Mutating a nanobody against a BrnT family toxin

The target was a BrnT family toxin from Pseudomonas: MLIIYCGYDNRIRITYDPAKDACNVEERGLPFALVRDFEWSTALILEDDRFGYGKCRYRAMGYIGVRLHVVVFTPRGDAVHVISLRKANKREVKNYDQETQP

The starting nanobody, numbered sequentially like the target, was: QVQLQESGGGLVQAGGSLRLSCAKSGRAFSLNDMGWFRQAPGKEREFVAAIRLIFGTTNYADSVKGRFTILRDKGMNTAYLQMNSLEPEDTAVYYCAATNAFTNDLSDAQFWGQGTQVTVSS

The two are predicted to dock like this:
């Protein structure tokens, strides 16, 4: 972690597999580039160990614009490597509100 | 509200080891950056170590490199500071700091612990 001066660029790098991005656009209309606008400071992030993956995966629930989304990603270096992106369903919105309500 | 609870401080002889813990409690957004600062009497607070929880990437003050290790748990709710080869100069109140943002300057963190005293006797 850097001890960094005010005004330094702190934007998170995003990477992804272009083929997976194209599939997500086809199926959901959501290009992975939208993750650049993902609101990390208000996100809920959990380790995603479904199916016993050999790789570290995370599931982040957070806003892109006014709509809650779910991003599945894996960290690679200092980048977020996006695996999937979708809108959150009603149950997930309810759980998010419950977990983040002051 | 988010609260940070430090533990693990105390008195230790030079050359000894301590492990500090900082645990998040309360409802909150996920923490992204956590770290430790310390303040000795009559001195300014200084950075010790930080970890970016998602990536596991770490940064250390030069004075502690090779002796201190910052660690995280897999739930991303707790950070640890393993302090080895302690010296009298390490005597200070150690403060945990955390933020739910990715920050370039952890000294501006939103959340701070109350501090835990570490005293290293010669």
């Amino acid at each position: 972690m850097l001890i960094i001066y005010c005004g330094y660029d702190n934007r998170i790098r995003i990477t992804y597999d272009p083929a997976k991005d194209a599939c997500n656009v086809e199926e959901r209309g959501l290009p992975f580039a939208l993750v650049r606008d993902f609101e990390w400071s208000t996100a809920l992030i959990l380790e995603d160990d479904r199916f016993g993956y050999g790789k570290c995966r995370y599931r982040a629930m957070g806003y892109i614009g006014v709509r809650l989304h779910v991003v599945v990603f894996t960290p690679r270096g200092d980048a977020v490597h996006v695996i999937s992106l979708r809108k959150a369903n009603k149950r997930e919105v309810k759980n998010y509100d419950q977990e983040t309500q002051p | 509200q988010v609260q940070l609870q430090e533990s693990g401080g105390g008195l230790v002889q030079a050359g000894g080891s301590l492990r500090l813990s900082c645990a998040k409690s309360g409802r909150a957004f996920s923490l992204n950056d956590m770290g430790w600062f310390r303040q000795a009497p009559g001195k300014e607070r200084e950075f010790v170590a930080a970890i970016r929880l998602i990536f596991g990437t770490t940064n250390y003050a030069d004075s502690v490199k090779g002796r201190f290790t910052i660690l995280r748990d897999k739930g991303m709710n707790t950070a640890y500071l393993q302090m080895n080869s302690l010296e009298p100069e390490d005597t200070a109140v150690y403060y945990c700091a955390a933020t739910n943002a990715f920050t370039n300057d952890l000294s501006d963190a939103q959340f701070w612990g109350q501090g835990t005293q570490v005293t290293v006797s010669s």

Every structure and outcome here came from computer prediction, and none was confirmed by experiment.

Round 1 made N32T in the nanobody's CDR1 and R52H in CDR2, and predicted binding was stronger. Position 32 traded a hydrogen bond to the target's W40 backbone for a faint touch on I45, while neither residue at 52 held a steady contact. The pose shifted: binder I54 gained packing on target Y58 and binder F102 on target V80, though binder R27 lost its bond to the target's Q98 backbone. The added packing may have outweighed the lost bonds. This became the working design.

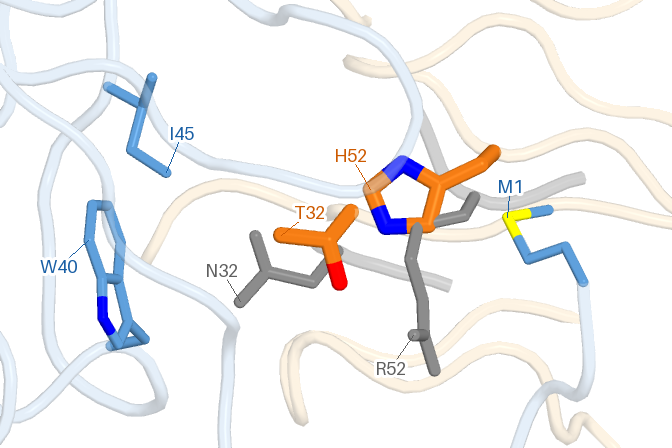
R52H and N32T with target M1, W40 and I45, showing old side chains in gray, new ones in orange and target residues in blue. Here and below, any dashes link polar atoms that lie close in one sampled model; the text goes by what most predictions agree on, which may be fewer bonds.

Round 2 tried R27K in CDR1 with F55T in CDR2, and the modelled interaction got much weaker. R27 had rested on target E99, and F55 on P75, D78 and A79, but the variant could not be placed reliably. Threonine probably covered too little of the ring's patch, although the lysine may have contributed. Both were dropped.

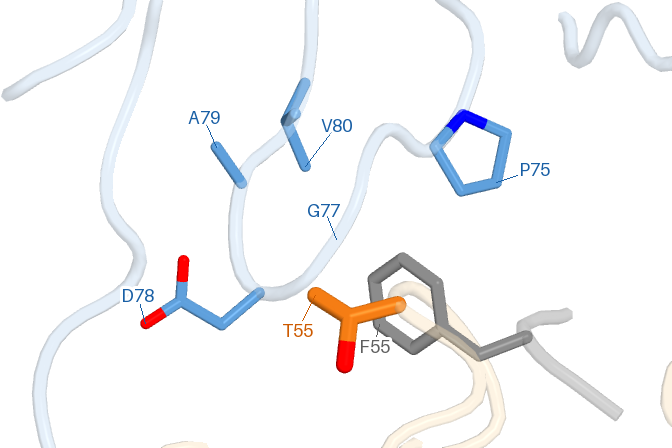
F55T with target P75, G77, D78, A79 and V80.

Round 3 paired T32W with N100T in CDR3, and was predicted to bind more weakly. W32 found packing on target I12 and W40, but position 100 lost its hydrogen bond to the target's S41 backbone. The pose moved, and binder F102 came away from W40 and V80, perhaps displaced by the tryptophan. Neither mutation was kept.

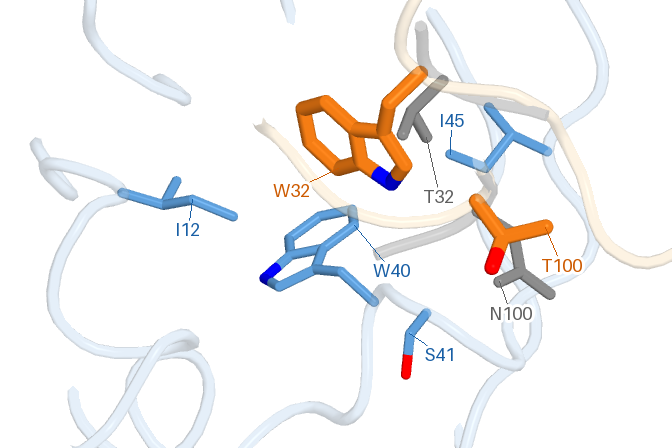
N100T and T32W with target I12, W40, S41 and I45.

Round 4 combined T32K with T103W and D108N in CDR3, which was predicted to stabilize the complex. K32 restored a hydrogen bond to the target's W40 backbone. Where T103 had only grazed target N10, the larger W103 packed on R11 and I12 and bonded to the R11 backbone. Position 108 made no steady contact either way. Elsewhere, binder A28 gained a backbone bond with target E99, and binder F55 reached G77. Positions 32 and 103 looked the likeliest contributors, and all three mutations were carried forward.

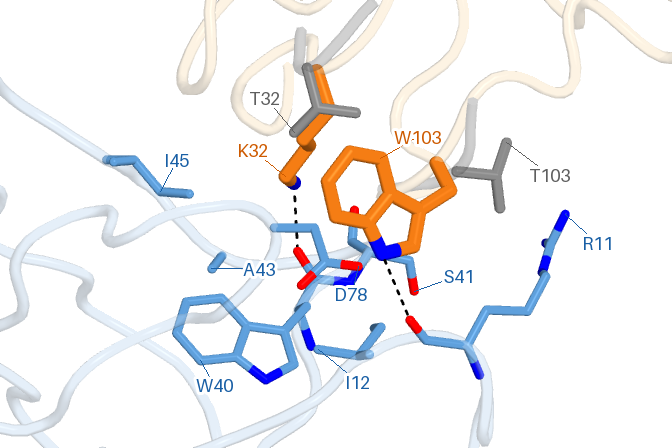
T103W and T32K with target R11, I12, W40, S41, A43 and I45.

Round 5 made S30P in CDR1, and predicted binding was far weaker. S30 had hydrogen-bonded to the backbones of target A43 and I45 and packed on the strand residues L44 and I45. Proline has neither a backbone NH nor a hydroxyl to donate, which may explain why no dependable binding mode emerged. Serine stayed.

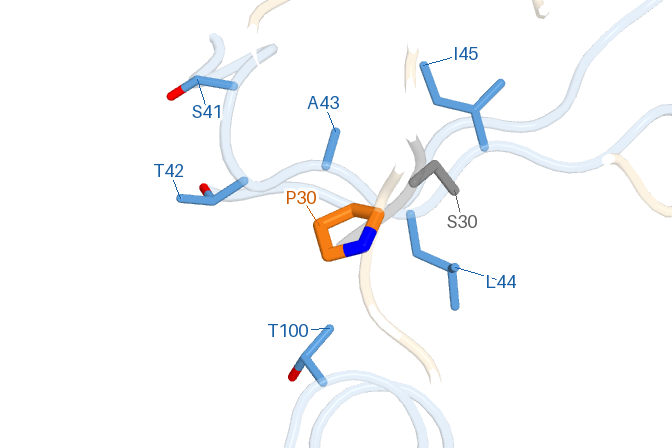
S30P with target A43, L44, I45 and their neighbors.

Round 6 tried S30T with L53F in CDR2, and the modelled interaction got weaker. Threonine kept both of serine's hydrogen bonds but lost the packing on target L44, while position 53 only brushed Y58 before and after. The extra methyl group may have fitted poorly so near the target's backbone. The pair was set aside.

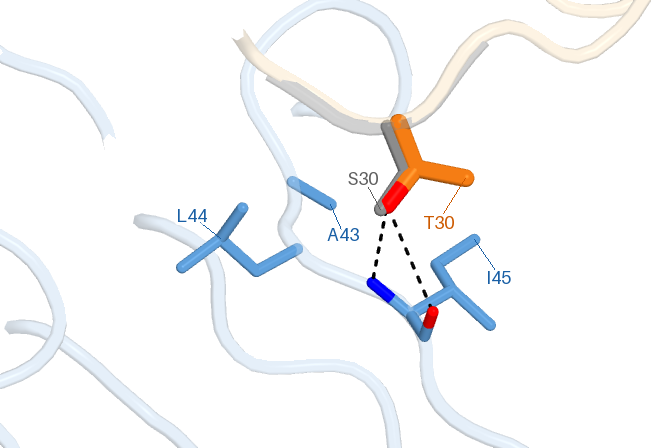
S30T with target A43, L44 and I45.

Round 7 introduced F55E alone, which was predicted to destabilize the complex severely. The phenyl ring had lain across target P75, G77, D78 and A79; with glutamate, the prediction found no convincing arrangement. Losing a flat nonpolar face and bringing a negative charge near D78 were both plausible causes. F55 remained.

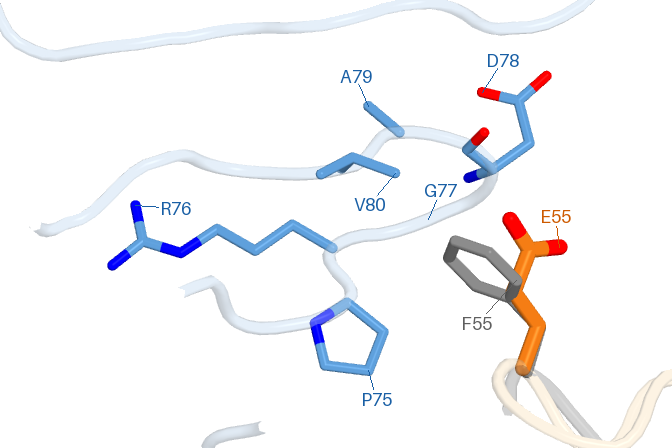
F55E, laid onto the earlier design's pose, with target P75 through V80.

Round 8 brought S30N and F55L, and was predicted to bind far more weakly. The placement became uncertain, leaving neither the bonds to target A43 and I45 nor the packing around P75 assured. Asparagine is bulkier than serine, and leucine is greasy but not flat, so either could have been responsible. Both were discarded.

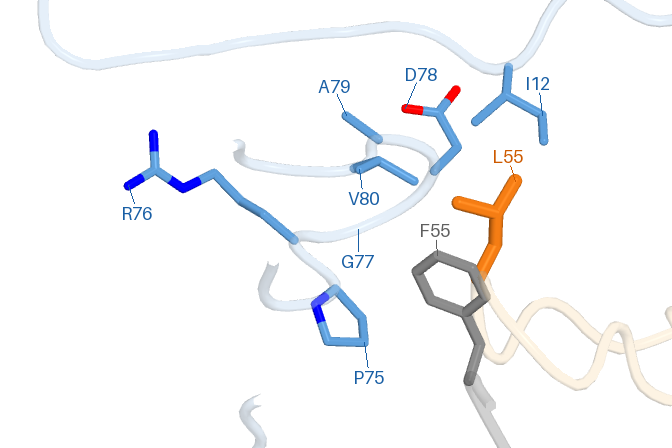
F55L with target I12 and P75 through V80.

Round 9 joined F29N in CDR1 to F55M, and predicted binding was much weaker, with no trustworthy model of the complex. F29 had packed on target T42 and T100, and F55 on the turn around G77. Swapping one ring for a polar amide and the other for a flexible chain probably removed too much firm packing. The working design stood.

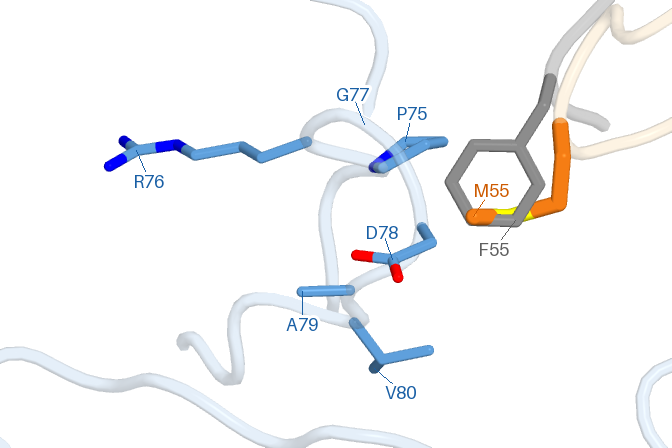
F55M with target P75 through V80.

Round 10 put D33M in CDR1 alongside L53F, and the modelled interaction got stronger. Position 33 had no steady target contact before or after, and F53 skimmed target Y58 just as leucine had, so the contacts did not explain the gain. Both joined the working design. Since L53F was tolerated here, S30T became the likelier cause of the loss in round 6.

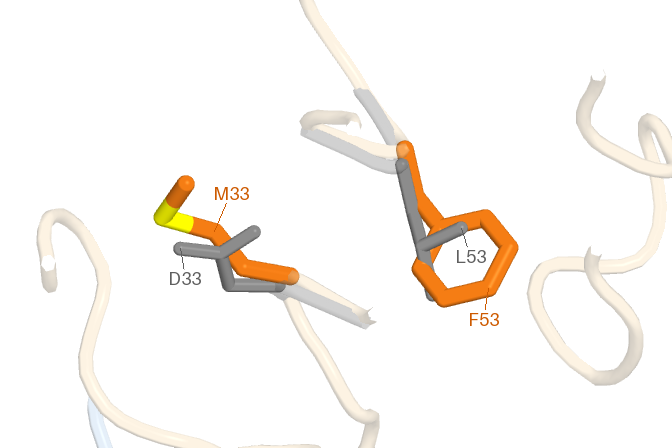
L53F and D33M, with no target residue close enough to be drawn.

Round 11 made F29L, I54V in CDR2 and N100S, and was predicted to bind much more weakly. L29 still met target T42 and T100, V54 still packed on Y58, F73 and P75, and S100 kept the bond to S41 but lost its packing there. There were even new links: hydrogen bonds from V54 to target Y58 and from K32 to target A43, and a salt bridge from binder K74 to target D49. Three smaller side chains may simply have filled the interface less well. None was retained.

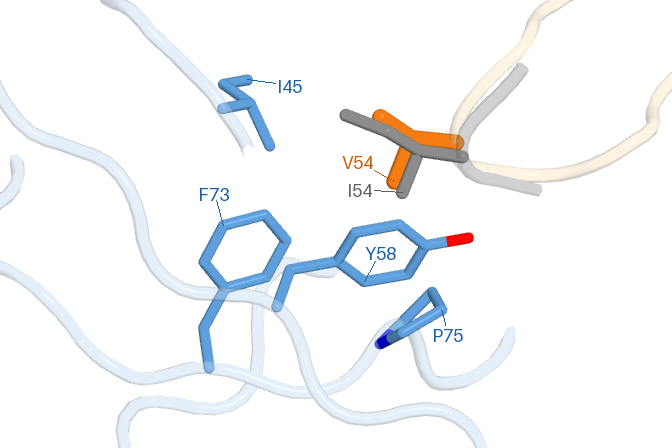
I54V with target I45, Y58, F73 and P75.

Round 12 tested R27E with F102R in CDR3, and predicted binding was far weaker, without a credible docked arrangement. R27, again bonded to the target's Q98 backbone, had lain against E99, where glutamate would meet a like charge. F102 had packed on target I12, W40 and V80, a hydrophobic patch ill suited to arginine. Either mutation could have done the damage, and both were abandoned.

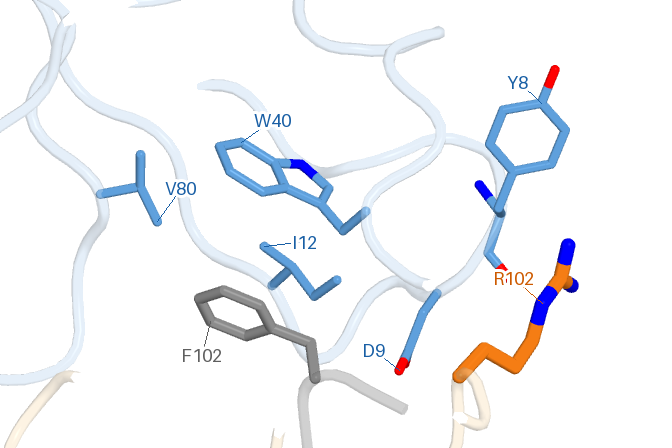
F102R, laid onto the earlier design's pose, with target Y8, D9, I12, W40 and V80.

Round 13 changed CDR1 with R27K, F29W and S30D, which was predicted to destabilize the complex greatly. K27 kept the bond to target Q98 but left E99, and W29 still packed on T42 and T100. D30 held L44 and the bond to I45, but lost the backbone bond with A43 and the packing on I45. That disruption was a likely cause, though not isolated. The working design was unchanged.

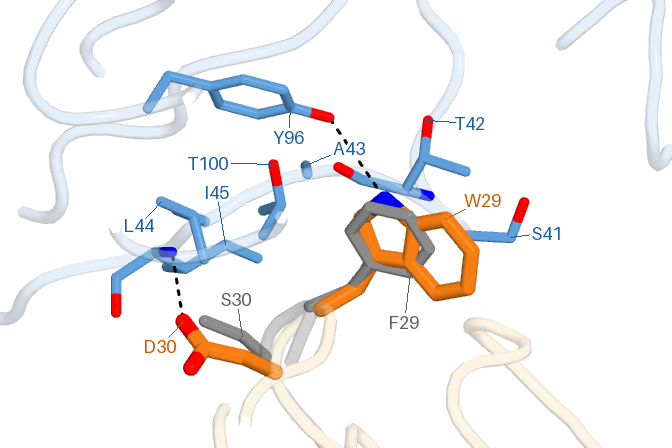
F29W and S30D with target S41 through I45, Y96 and T100.

Round 14 made I54T alone, and the modelled interaction got far weaker. Isoleucine had nestled against target Y58, F73 and P75, whereas the threonine variant could not be positioned with any certainty. Threonine is also branched, but smaller and polar, which suggested that this site needed hydrophobic bulk. I54 stayed.

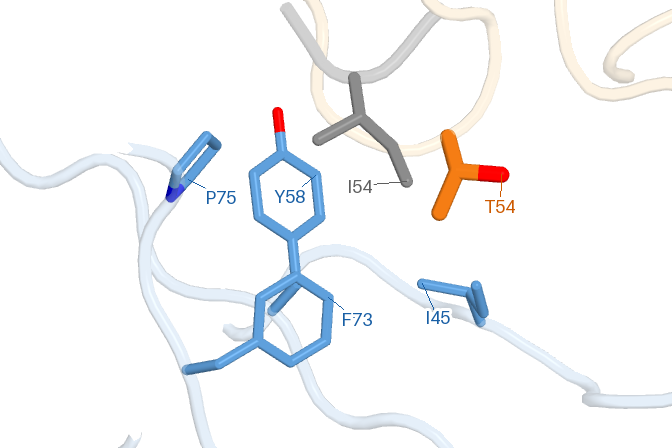
I54T with target I45, Y58, F73 and P75.

Round 15 made A101L in CDR3, and was predicted to bind more tightly. Both alanine and leucine only grazed target S41, so no new contact accounted for this single mutation's benefit. Leucine may have steadied the loop between the binder's N100 and F102. It entered the working design.

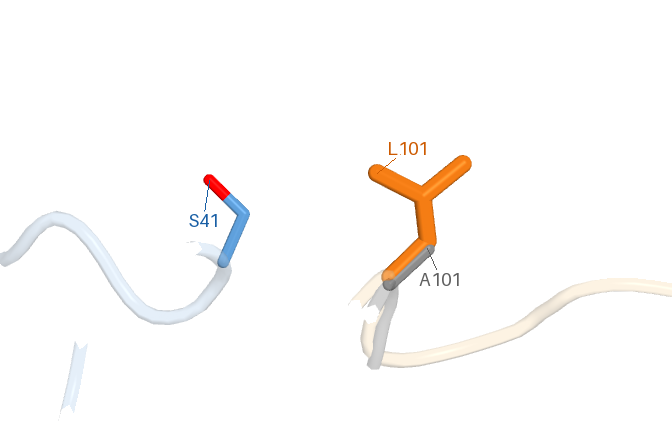
A101L with target S41.

Round 16 tried A28T in CDR1 with K32N, and predicted binding was much weaker. Position 28 lost its backbone bond with target E99, and position 32 its bond to W40. Binder W103 also gave up its bonds and packing with target R11, picking up Y5. Asparagine at 32 had bonded to W40 in the starting design, so its effect apparently depended on its surroundings. Neither mutation was adopted.

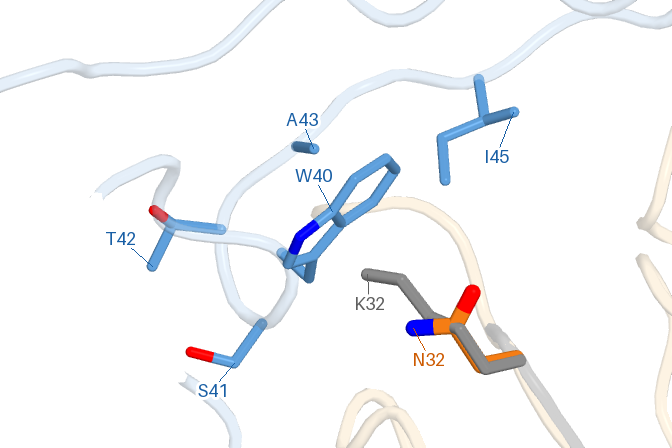
K32N with target W40, S41, T42, A43 and I45.

Round 17 paired K32I with W103T, and the modelled interaction got weaker. Isoleucine's side chain could not donate a hydrogen bond to target W40 and only brushed I45, while threonine lost tryptophan's hold on R11 and I12. Binder F53 and R72 gained bonds to target Y58, and binder I54 packed on I45, but these apparently did not compensate. K32 and W103 remained.

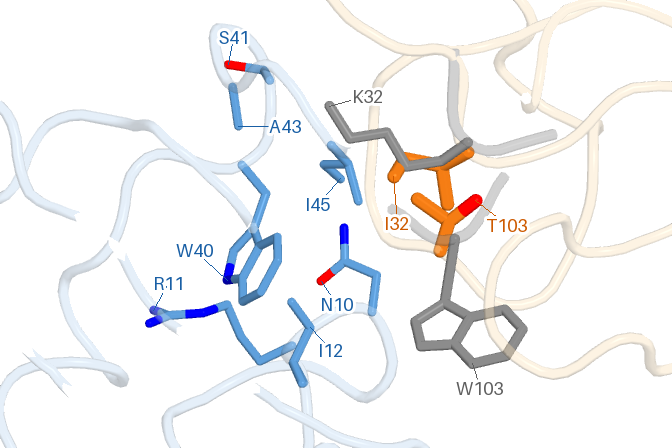
W103T and K32I with target N10, R11, I12, W40 and I45.

The best design overall came from round 15. It carried N32K, D33M, R52H, L53F, A101L, T103W and D108N, had a confidently modelled interface, and was predicted to bind far more tightly than the start: QVQLQESGGGLVQAGGSLRLSCAKSGRAFSLKMMGWFRQAPGKEREFVAAIHFIFGTTNYADSVKGRFTILRDKGMNTAYLQMNSLEPEDTAVYYCAATNLFWNDLSNAQFWGQGTQVTVSS

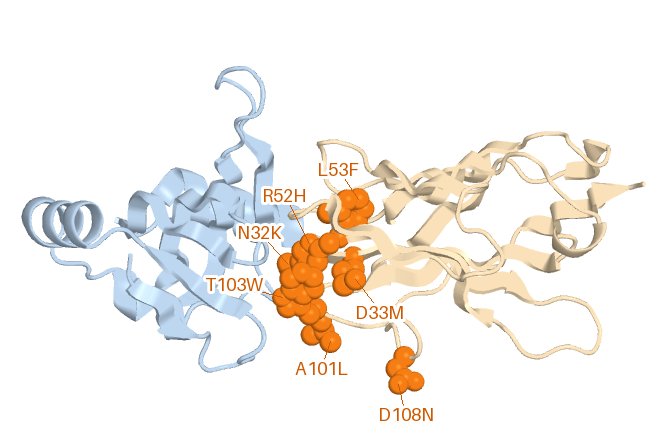
The whole final complex, with the target in pale blue, the binder in pale orange and side chains that differ from the start as orange spheres.

For this target, the predictions favored hydrophobic packing combined with hydrogen bonds to exposed backbone. The binder's packing came from F29 on target T42 and T100, I54 on Y58, F73 and P75, the flat F55 on the turn from P75 to A79, F102 on I12, W40 and V80, and W103 on R11 and I12. Its hydrogen bonds ran from a small S30 to target A43 and I45, R27 to Q98, A28 to E99, K32 to W40, N100 to S41 and W103 to R11. Larger nonpolar residues at binder positions 33, 53 and 101 also featured, for reasons the contacts left open.

The predictions argued most directly against proline at binder position 30, threonine at 54 and glutamate at 55. With less certainty, because the mutations came in groups, they also disfavored enlarging S30, replacing the phenylalanines at 29, 55 or 102, reversing the charge at 27, and giving up the backbone bonds around target W40, S41 and R11.